Scientist: The surface this nanobody covers is part helix and part strand, with aromatic side chains set among charged ones. It belongs to a CXXX repeat peptide modification system protein from Bacillota, possibly a single domain of it.

The target sequence is MNVKKIGKVNIGEKRAMEKIYNKRAALDELIFTICKESSPELYKKVSDDLNNAINEYNNWWKNISEKYNWIIGKDEYLILDFNTCDVIVEKLNSCENKI

The starting nanobody is QVKLEESGGGSVQAGGSLRLSCAASGHISSIGTMGWFRQVPGKEREGVARIRTISGSTWYADSVRDRFTISQDNAKNTVYLQMNSLKLEDTAIYYCTLKLFVYGYGIDELDVWGQGTQVTVSS

A model of the two together, with the target as the first chain:
């Protein structure tokens, strides 16, 4: 088991990210179902909403990392475990990417 | 590292059933999108089914709708694909997939694939 916990968020912080994460995921799925040529106004609306959701996502991580003084290495990334509220740090391993 | 472990593939006669399992291990996100793709050698991969794990929202390809059901185990970070009324054309390598959003330098998502499991449907 090579999991490294860097810390934990409280339930309110987890619930806030849960909402942001679900919104981003839904918009990410939706945008690929829209034909830009036949529905340009809808495509733009969804694209703008997706960009806003990505900004909310990044701001949450930035604020949380600042609050708890977490430092991320250049080849590392963070994942939130929504079941335990743990924040996990992992190393990027290009040899295990299959796509 | 997030890793996917598939099980449940095998051979079955047409009209039969199989249940595929995919467990995410190492560490777990309960709100990723998990699902299945399949590939017949020499052809493009096609999506089969997906589930957004926190909301339970599902999607199915038209070719499997009403025959396949994707579900998740509460607490285990595992998804299942129940495949009923199997047809010869369902023969393929089935890949479990997981899409996660992450936070790091130059990376904001992961797209993780399992090793694949063979499903063979015979007449």
């Amino acid at each position: 088991m090579n999991v490294k916990k860097i810390g934990k968020v409280n339930i309110g912080e987890k619930r806030a990210m849960e909402k942001i994460y679900n919104k981003r995921a839904a918009l990410d799925e939706l945008i690929f179902t829209i034909c830009k040529e036949s529905s340009p106004e809808l495509y733009k609306k969804v694209s703008d909403d997706l960009n806003n959701a990505i900004n909310e996502y990044n701001n949450w991580w930035k604020n949380i990392s600042e609050k708890y003084n977490w430092i991320i290495g250049k080849d590392e990334y963070l994942i939130l475990d929504f079941n335990t509220c743990d924040v996990i740090v992992e190393k990027l391993n290009s040899c295990e990417n299959k796509i | 590292q997030v890793k996917l472990e598939e099980s449940g593939g095998g051979s079955v006669q047409a009209g039969g059933s199989l249940r595929l399992s995919c467990a995410a291990s190492g560490h777990i996100s309960s709100i990723g999108t998990m699902g299945w793709f399949r590939q017949v050698p020499g052809k493009e991969r096609e999506g089969v089914a997906r589930i957004r794990t926190i909301s339970g929202s599902t999607w199915y390809a038209d070719s499997v709708r009403d025959r396949f059901t994707i579900s998740q185990d509460n607490a285990k970070n595992t998804v299942y694909l129940q495949m009923n009324s199997l047809k010869l054309e369902d023969t393929a390598i089935y890949y479990c997939t997981l899409k996660l959003f992450v936070y790091g330098y130059g990376i904001d998502e992961l797209d993780v694939w399992g090793q694949g499991t063979q499903v063979t449907v015979s007449s």

How does the binder sit there?

Colleague: Structures and outcomes alike are computed, not measured, and each effect comes from comparing how a structure prediction model rates the interfaces. Numbering runs sequentially along each chain, not by an antibody scheme. CDR3 reaches from the target's helical Tyr21, Arg24, Asp28, Tyr57 and Trp61 to the strand around Leu78. CDR1 touches target Tyr21, and CDR2 lies by target Ala25 and Glu29.

Scientist: The first step is Tyr103Leu, in the binder's CDR3. What happens?

Colleague: The variant is expected to be a much weaker binder. Tyr103 rests against target Trp61 and makes a backbone-to-backbone hydrogen bond with target Leu78. With leucine there is no reliable placement of the binder, so I can only infer that the broad ring suits this spot better. The starting design stays the current lead.

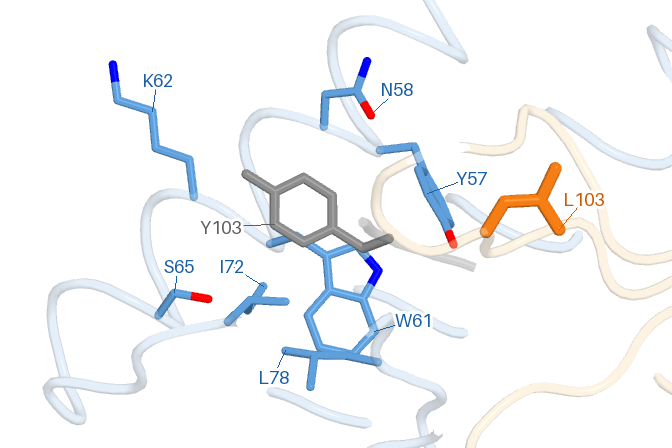
Tyr103Leu near target Trp61 and Leu78, with the old side chain gray, the new one orange and target residues blue. Only one of the repeated predictions is pictured each time, with dashes for its possible hydrogen bonds; some don't hold up in repeat predictions, and the text doesn't count them.

Scientist: What about Phe101Ile/Asp111Phe, both in CDR3?

Colleague: A much weaker binder is expected, and the pair is dropped. Phe101 lies against target Tyr21, Arg24, Ala25, Asp28 and Tyr57, while Asp111 has no consistent partner. Losing that ring is a plausible cause, but the variant's position is uncertain and the two substitutions cannot be separated here.

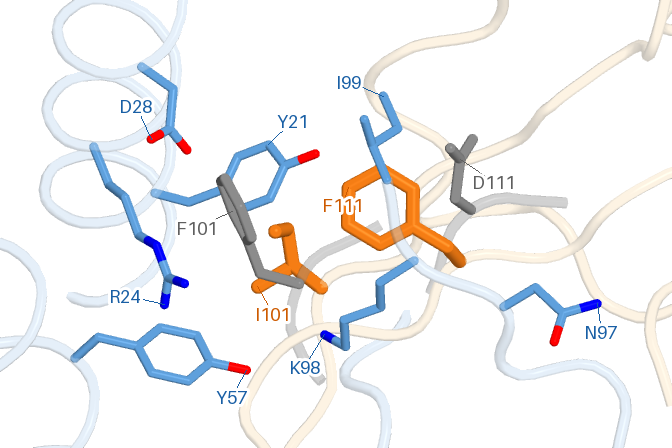
Phe101Ile/Asp111Phe, with target Tyr21, Arg24, Asp28, Tyr57 and Asn97 through Ile99.

Scientist: And Ser30Met in CDR1?

Colleague: That is expected to be a stronger binder, and it becomes the current lead. Serine only grazes target Phe82 and Asn83, whereas methionine reaches target Met17, Tyr21, Tyr57, Leu80 and Phe82. A long, flexible, nonpolar chain probably fills this hydrophobic patch well. Binder Ser29 also gains a hydrogen bond to the backbone of target Phe82, although binder Arg52 loses its salt bridge to target Glu29.

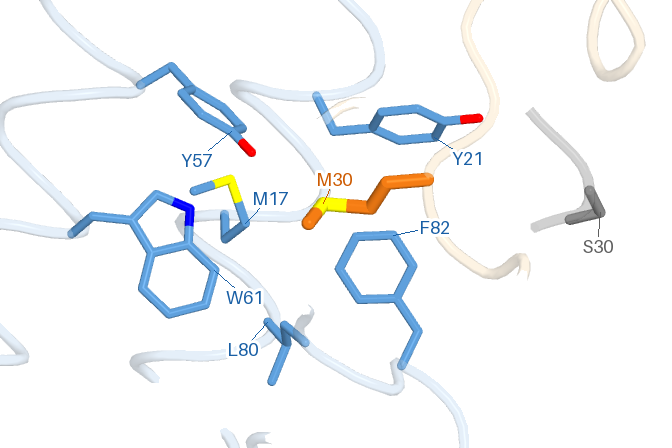
Ser30Met among target Met17, Tyr21, Tyr57, Leu80 and Phe82.

Scientist: How does Phe101Asp fare?

Colleague: It is expected to bind much more weakly, so Phe101 stays. The model cannot settle on a pose. Presumably a short carboxylate fails to replace the ring's packing against target Tyr21 and Tyr57, and it would also bring negative charge near target Asp28.

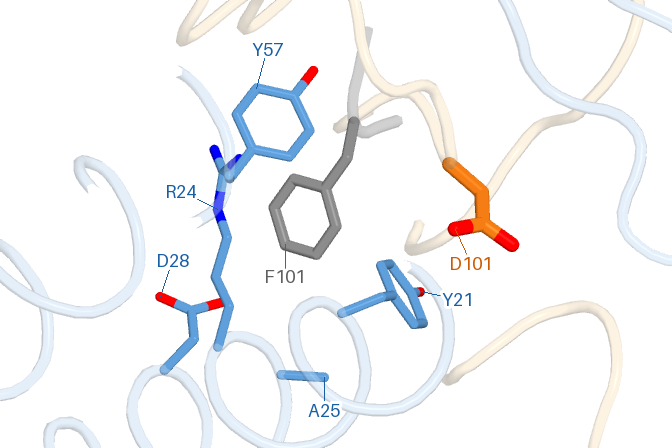
Phe101Asp with target Tyr21, Arg24, Ala25, Asp28 and Tyr57.

Scientist: What comes of Phe101Lys/Tyr105His in CDR3?

Colleague: The expectation is a much weaker binder, and neither is kept. Lys101 still touches target Tyr21 and Tyr57 but puts a positive charge beside target Arg24. His105 keeps the tyrosine's contact with target Lys74 and adds a hydrogen bond to the backbone of target Ile72. The binder shifts, and its Met30 leaves target Met17 and Tyr21. I suspect the lysine, though it isn't isolated.

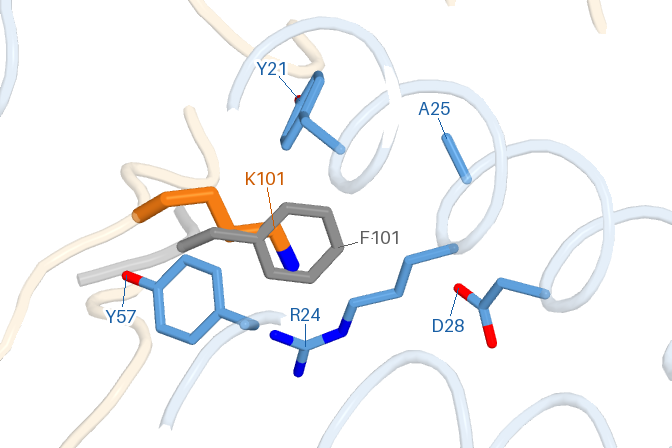
The Phe101Lys substitution with target Tyr21, Arg24, Asp28 and Tyr57.

Scientist: And Phe101Ile by itself?

Colleague: This too is expected to be a much weaker binder and is set aside. Isoleucine retains target Tyr21 and Tyr57 but loses Arg24, Ala25 and Asp28. Farther away, binder Arg50 and Trp59 come off target Phe32. Being hydrophobic seems insufficient here, as a branched chain lacks the ring's flat face and reach.

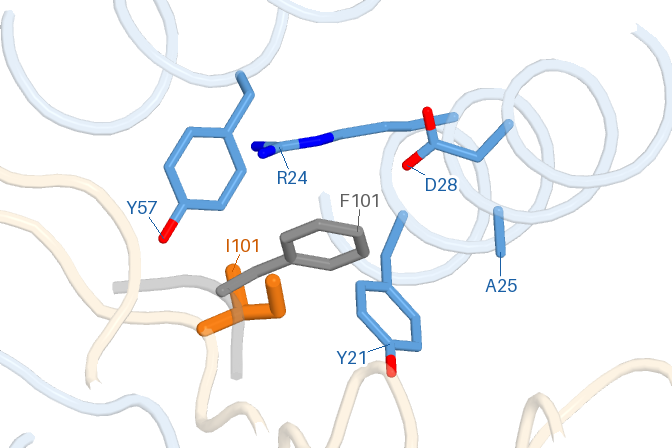
Phe101Ile beside target Tyr21, Arg24, Ala25, Asp28 and Tyr57.

Scientist: Next comes Ile31Trp/Tyr103Leu, spanning CDR1 and CDR3.

Colleague: Expected binding is much weaker, and the current lead stands. There, Ile31 hydrogen-bonds through its backbone to target Tyr21, and Tyr103 contacts target Asn58, Trp61 and Leu78. The variant has no dependable pose. Leucine alone had that effect earlier, so this says little about the tryptophan.

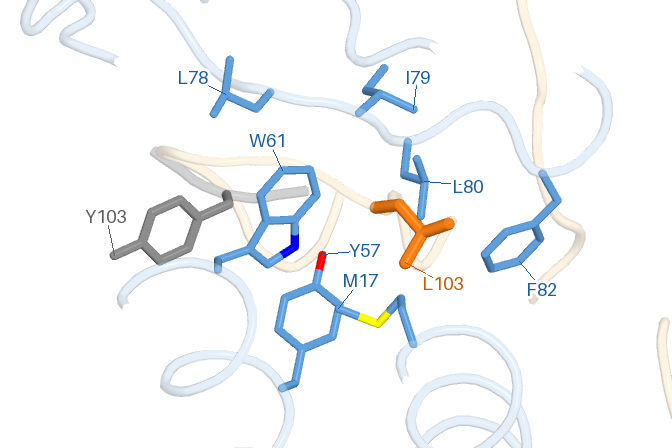
The Tyr103Leu substitution with target Tyr57, Trp61, Leu78 and Leu80.

Scientist: What does Arg50Lys/Asp108Thr do, in CDR2 and CDR3?

Colleague: It is expected to bind about equally well and is not carried forward. Lys50 gives up the arginine's contact with target Phe32. Thr108 trades the salt bridge with target Arg24 for a hydrogen bond and loses the bond to target Asn58, but keeps its backbone bond to Arg24. Either the lost contacts matter little or the changes offset each other.

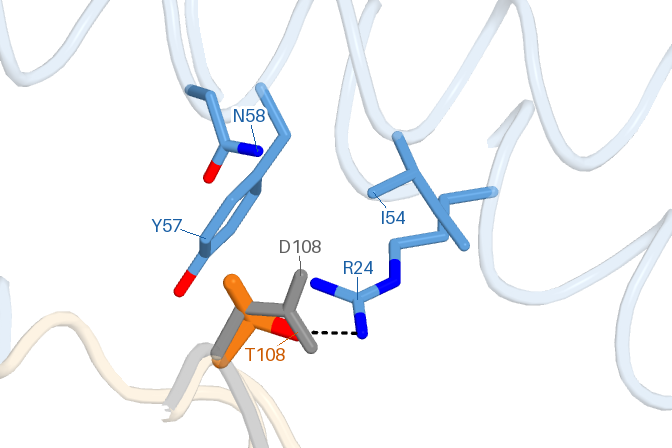
The Asp108Thr substitution with target Arg24, Ile54, Tyr57 and Asn58.

Scientist: And Met30Ser/Leu110Phe, in CDR1 and CDR3?

Colleague: Together they give what is expected to be a much weaker binder, so both are discarded. Serine abandons methionine's hydrophobic patch and merely brushes target Phe82, which binder Ser29 also lets go. Phe110 keeps the leucine's contact with target Tyr77 but not with Leu92. Undoing the earlier gain at position 30 probably contributes, while the phenylalanine's share is unknown.

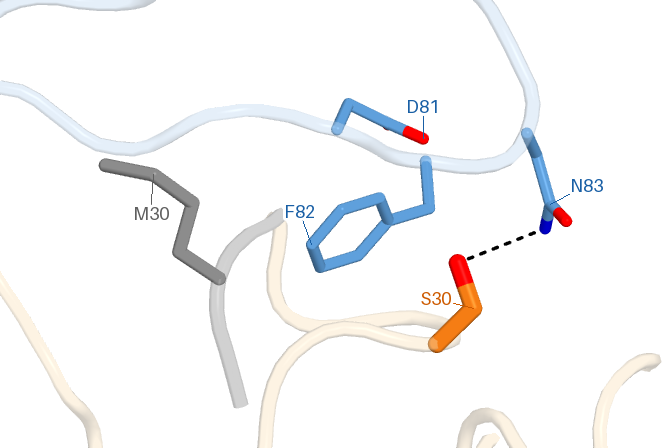
The Met30Ser substitution near target Asp81, Phe82 and Asn83.

Scientist: How about Thr33Ile/Arg52Asn, in CDR1 and CDR2?

Colleague: A stronger binder is expected, and this is now the current lead. Binder Thr33 hardly reaches target Glu29, whereas isoleucine lies against it. Arg52 stretches over target Ala25, Ala26 and Glu29 and bonds to the backbone of target Asn22; the shorter asparagine simply hydrogen-bonds to Glu29. Binder Met30 also moves, exchanging target Met17 and Leu80 for Glu18. The pair may fit this helix more snugly, but neither substitution can take the credit alone.

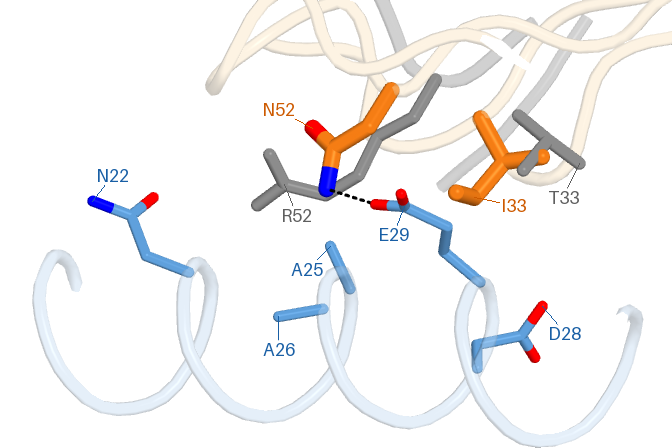
Thr33Ile/Arg52Asn along target Asn22, Ala25, Ala26, Asp28 and Glu29.

Scientist: What follows from Ser55Gly in CDR2?

Colleague: That one is expected to be a weaker binder, so serine remains. It makes only glancing contact with target Glu29, and glycine adds a backbone hydrogen bond to target Asn22. However, binder Ser29 loses its bond to the backbone of target Phe82 as CDR1's contacts rearrange. Glycine may loosen the loop, but the local contacts don't explain the result.

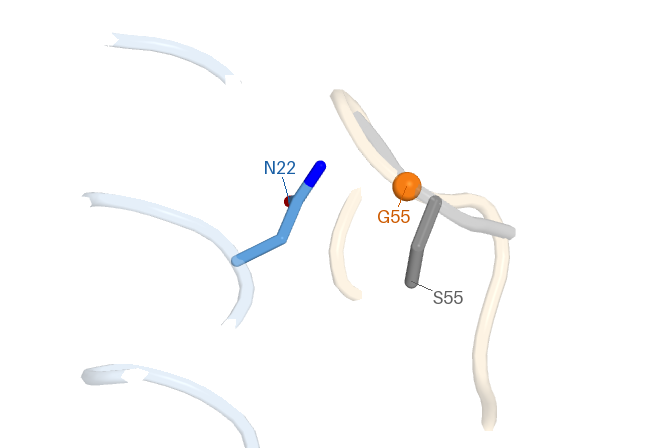
Ser55Gly next to target Asn22.

Scientist: And Phe101Arg?

Colleague: It is expected to be a much weaker binder and goes no further. Arginine touches target Tyr21, Arg24 and Tyr57 and even forms a salt bridge with target Asp28. But its charge sits close to Arg24, the phenylalanine's contact with Ala25 disappears, and binder Arg50 loses its own bridge to Asp28. A new ion pair apparently cannot make up for the ring.

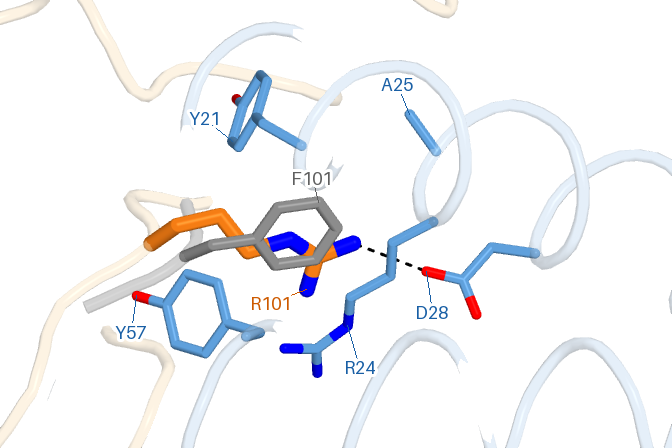
Phe101Arg with target Tyr21, Arg24, Ala25, Asp28 and Tyr57.

Scientist: What about Gly32Pro in CDR1?

Colleague: The proline variant is expected to be a stronger binder and takes over as the current lead. Glycine scarcely meets target Tyr21 and Ala25, while proline sits against Tyr21. Its ring offers the tyrosine a nonpolar surface and may also stiffen the loop. The gain comes despite binder Gln1 losing a hydrogen bond to the backbone of target Lys91.

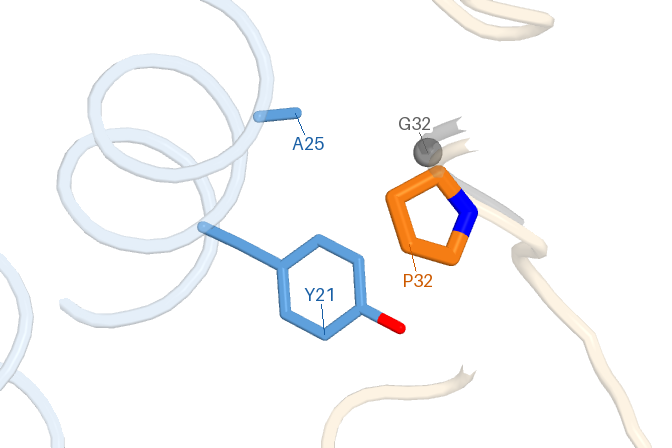
Gly32Pro beside target Tyr21 and Ala25.

Scientist: How does Asp108Gly compare?

Colleague: Expected binding is essentially unchanged, and the current lead keeps aspartate. Glycine loses the salt bridge to target Arg24 and the hydrogen bond to target Asn58, but preserves the backbone bond to Arg24. Threonine kept that bond too, which suggests that this side chain adds little.

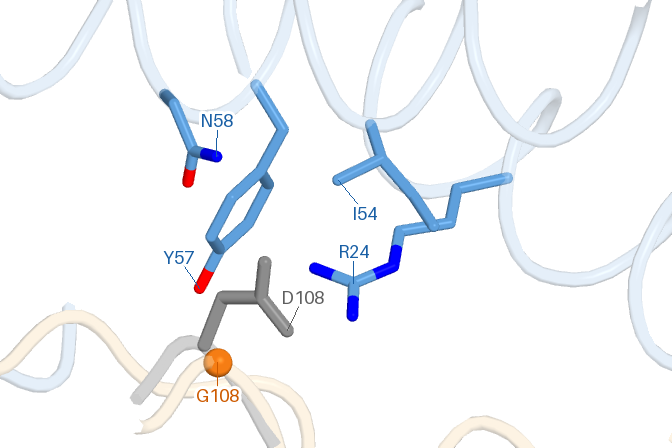
Asp108Gly with target Arg24, Ile54, Tyr57 and Asn58.

Scientist: And its neighbour, with Glu109Gln?

Colleague: It is expected to be neither a stronger nor a weaker binder, so glutamate stays. Glu109 forms a salt bridge with target Arg24 but lies near the negative target Asp28. Glutamine removes that repulsion and makes just a hydrogen bond to Arg24, so the two effects may cancel.

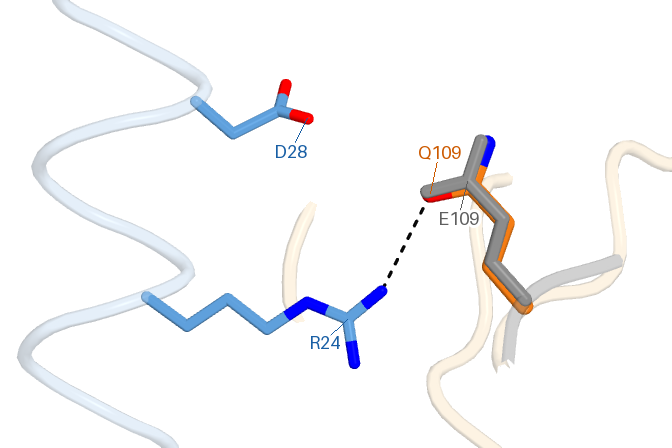
Glu109Gln near target Arg24 and Asp28.

Scientist: What does Tyr103Leu do on the current lead?

Colleague: Here it is expected to be a weaker binder, by a smaller margin than before, and is not adopted. Leucine keeps target Trp61 and Leu78, including the backbone hydrogen bond, but loses the tyrosine's contact with target Asn58. The improved interface may now hold the binder in place, yet the larger aromatic still seems to cover this spot better.

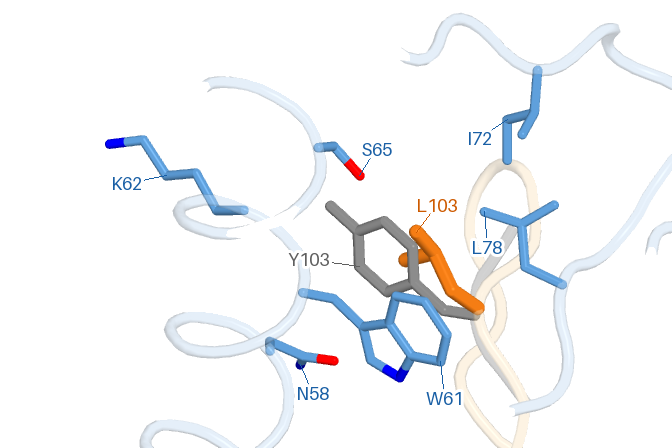
Tyr103Leu with target Asn58, Trp61, Ile72 and Leu78.

Scientist: And Ile33Asn in CDR1?

Colleague: A weaker binder is the expectation, so isoleucine is retained. In the current lead it rests on target Asp28, and asparagine replaces that packing with a hydrogen bond. Polar groups must shed water to pair up, so the bond may be worth less than the nonpolar contact. That fits the earlier gain when isoleucine replaced threonine, without proving its cause.

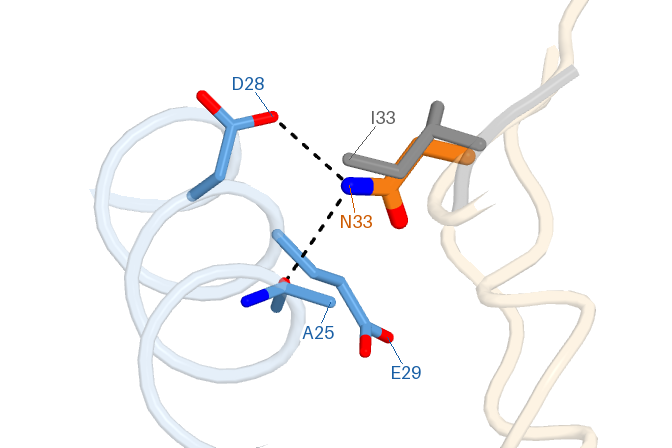
Ile33Asn near target Ala25, Asp28 and Glu29.

Scientist: What happens with Arg50Tyr/Phe101Asp?

Colleague: The pair is expected to bind much more weakly and is left behind. Arg50 has a salt bridge and a hydrogen bond with target Asp28 and leans on target Phe32, while Phe101 lies against target Tyr21, Arg24, Ala25 and Tyr57. No trustworthy pose emerges for the variant. Aspartate alone did that earlier, so the tyrosine cannot be judged.

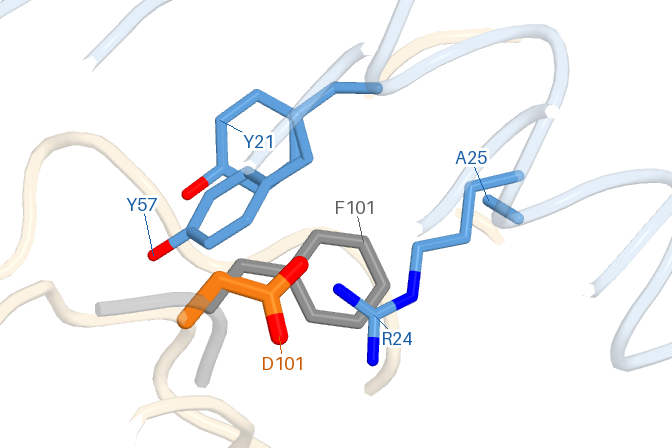
The Phe101Asp substitution with target Tyr21, Arg24, Ala25 and Tyr57.

Scientist: And Phe101Ile on the current lead?

Colleague: Again it is expected to be a much weaker binder, and phenylalanine stays. Isoleucine touches target Tyr21, Arg24 and Tyr57 but loses Ala25 and the backbone hydrogen bond to Tyr57. Binder Met30 also loses its backbone bond to target Tyr21, and binder Arg50 its salt bridge to target Asp28. The ring seems to help seat the neighbouring loops as well.

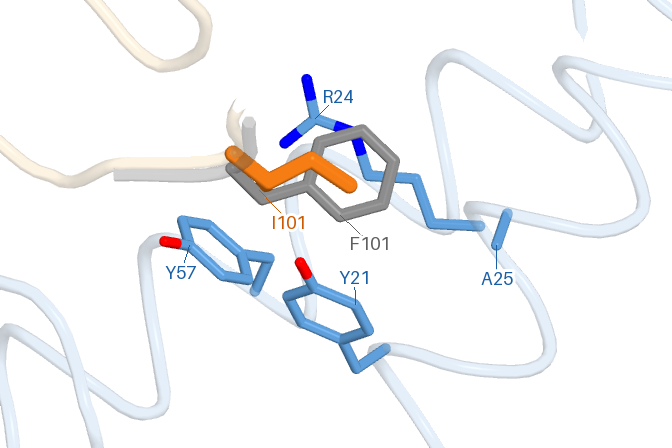
Phe101Ile among target Tyr21, Arg24, Ala25 and Tyr57.

Scientist: Which design comes out best overall?

Colleague: The one carrying Ser30Met/Gly32Pro/Thr33Ile/Arg52Asn. It is expected to be a much stronger binder than the start, and its interface is modelled with confidence.

Its sequence is QVKLEESGGGSVQAGGSLRLSCAASGHISMIPIMGWFRQVPGKEREGVARINTISGSTWYADSVRDRFTISQDNAKNTVYLQMNSLKLEDTAIYYCTLKLFVYGYGIDELDVWGQGTQVTVSS

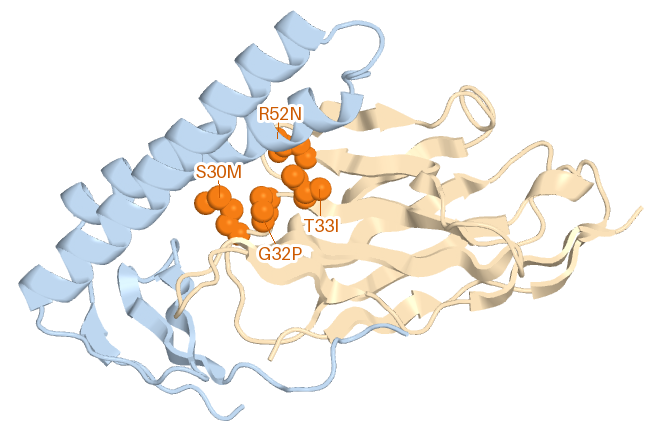
The whole final complex, with the target pale blue, the binder pale orange and side chains that differ from the start as orange spheres.

Scientist: So what does this target want from a binder?

Colleague: The predictions favor aromatic rings at two CDR3 positions: Phe101 against target Tyr21, Arg24, Ala25 and Tyr57, and Tyr103 against target Asn58, Trp61 and Leu78. In CDR1 they favor nonpolar side chains, with long Met30 on target Tyr21 and Phe82, rigid Pro32 on Tyr21, and branched Ile33 on Asp28. In CDR2, Asn52 hydrogen-bonds to target Glu29, though its benefit is seen only together with Ile33. The charges at binder positions 108 and 109 each look dispensable.

The predictions argue against charged or branched aliphatic residues at binder position 101, leucine at 103, serine at 30, asparagine at 33 and glycine at 55. On this surface, they do not favor giving up close nonpolar packing for a new hydrogen bond or salt bridge.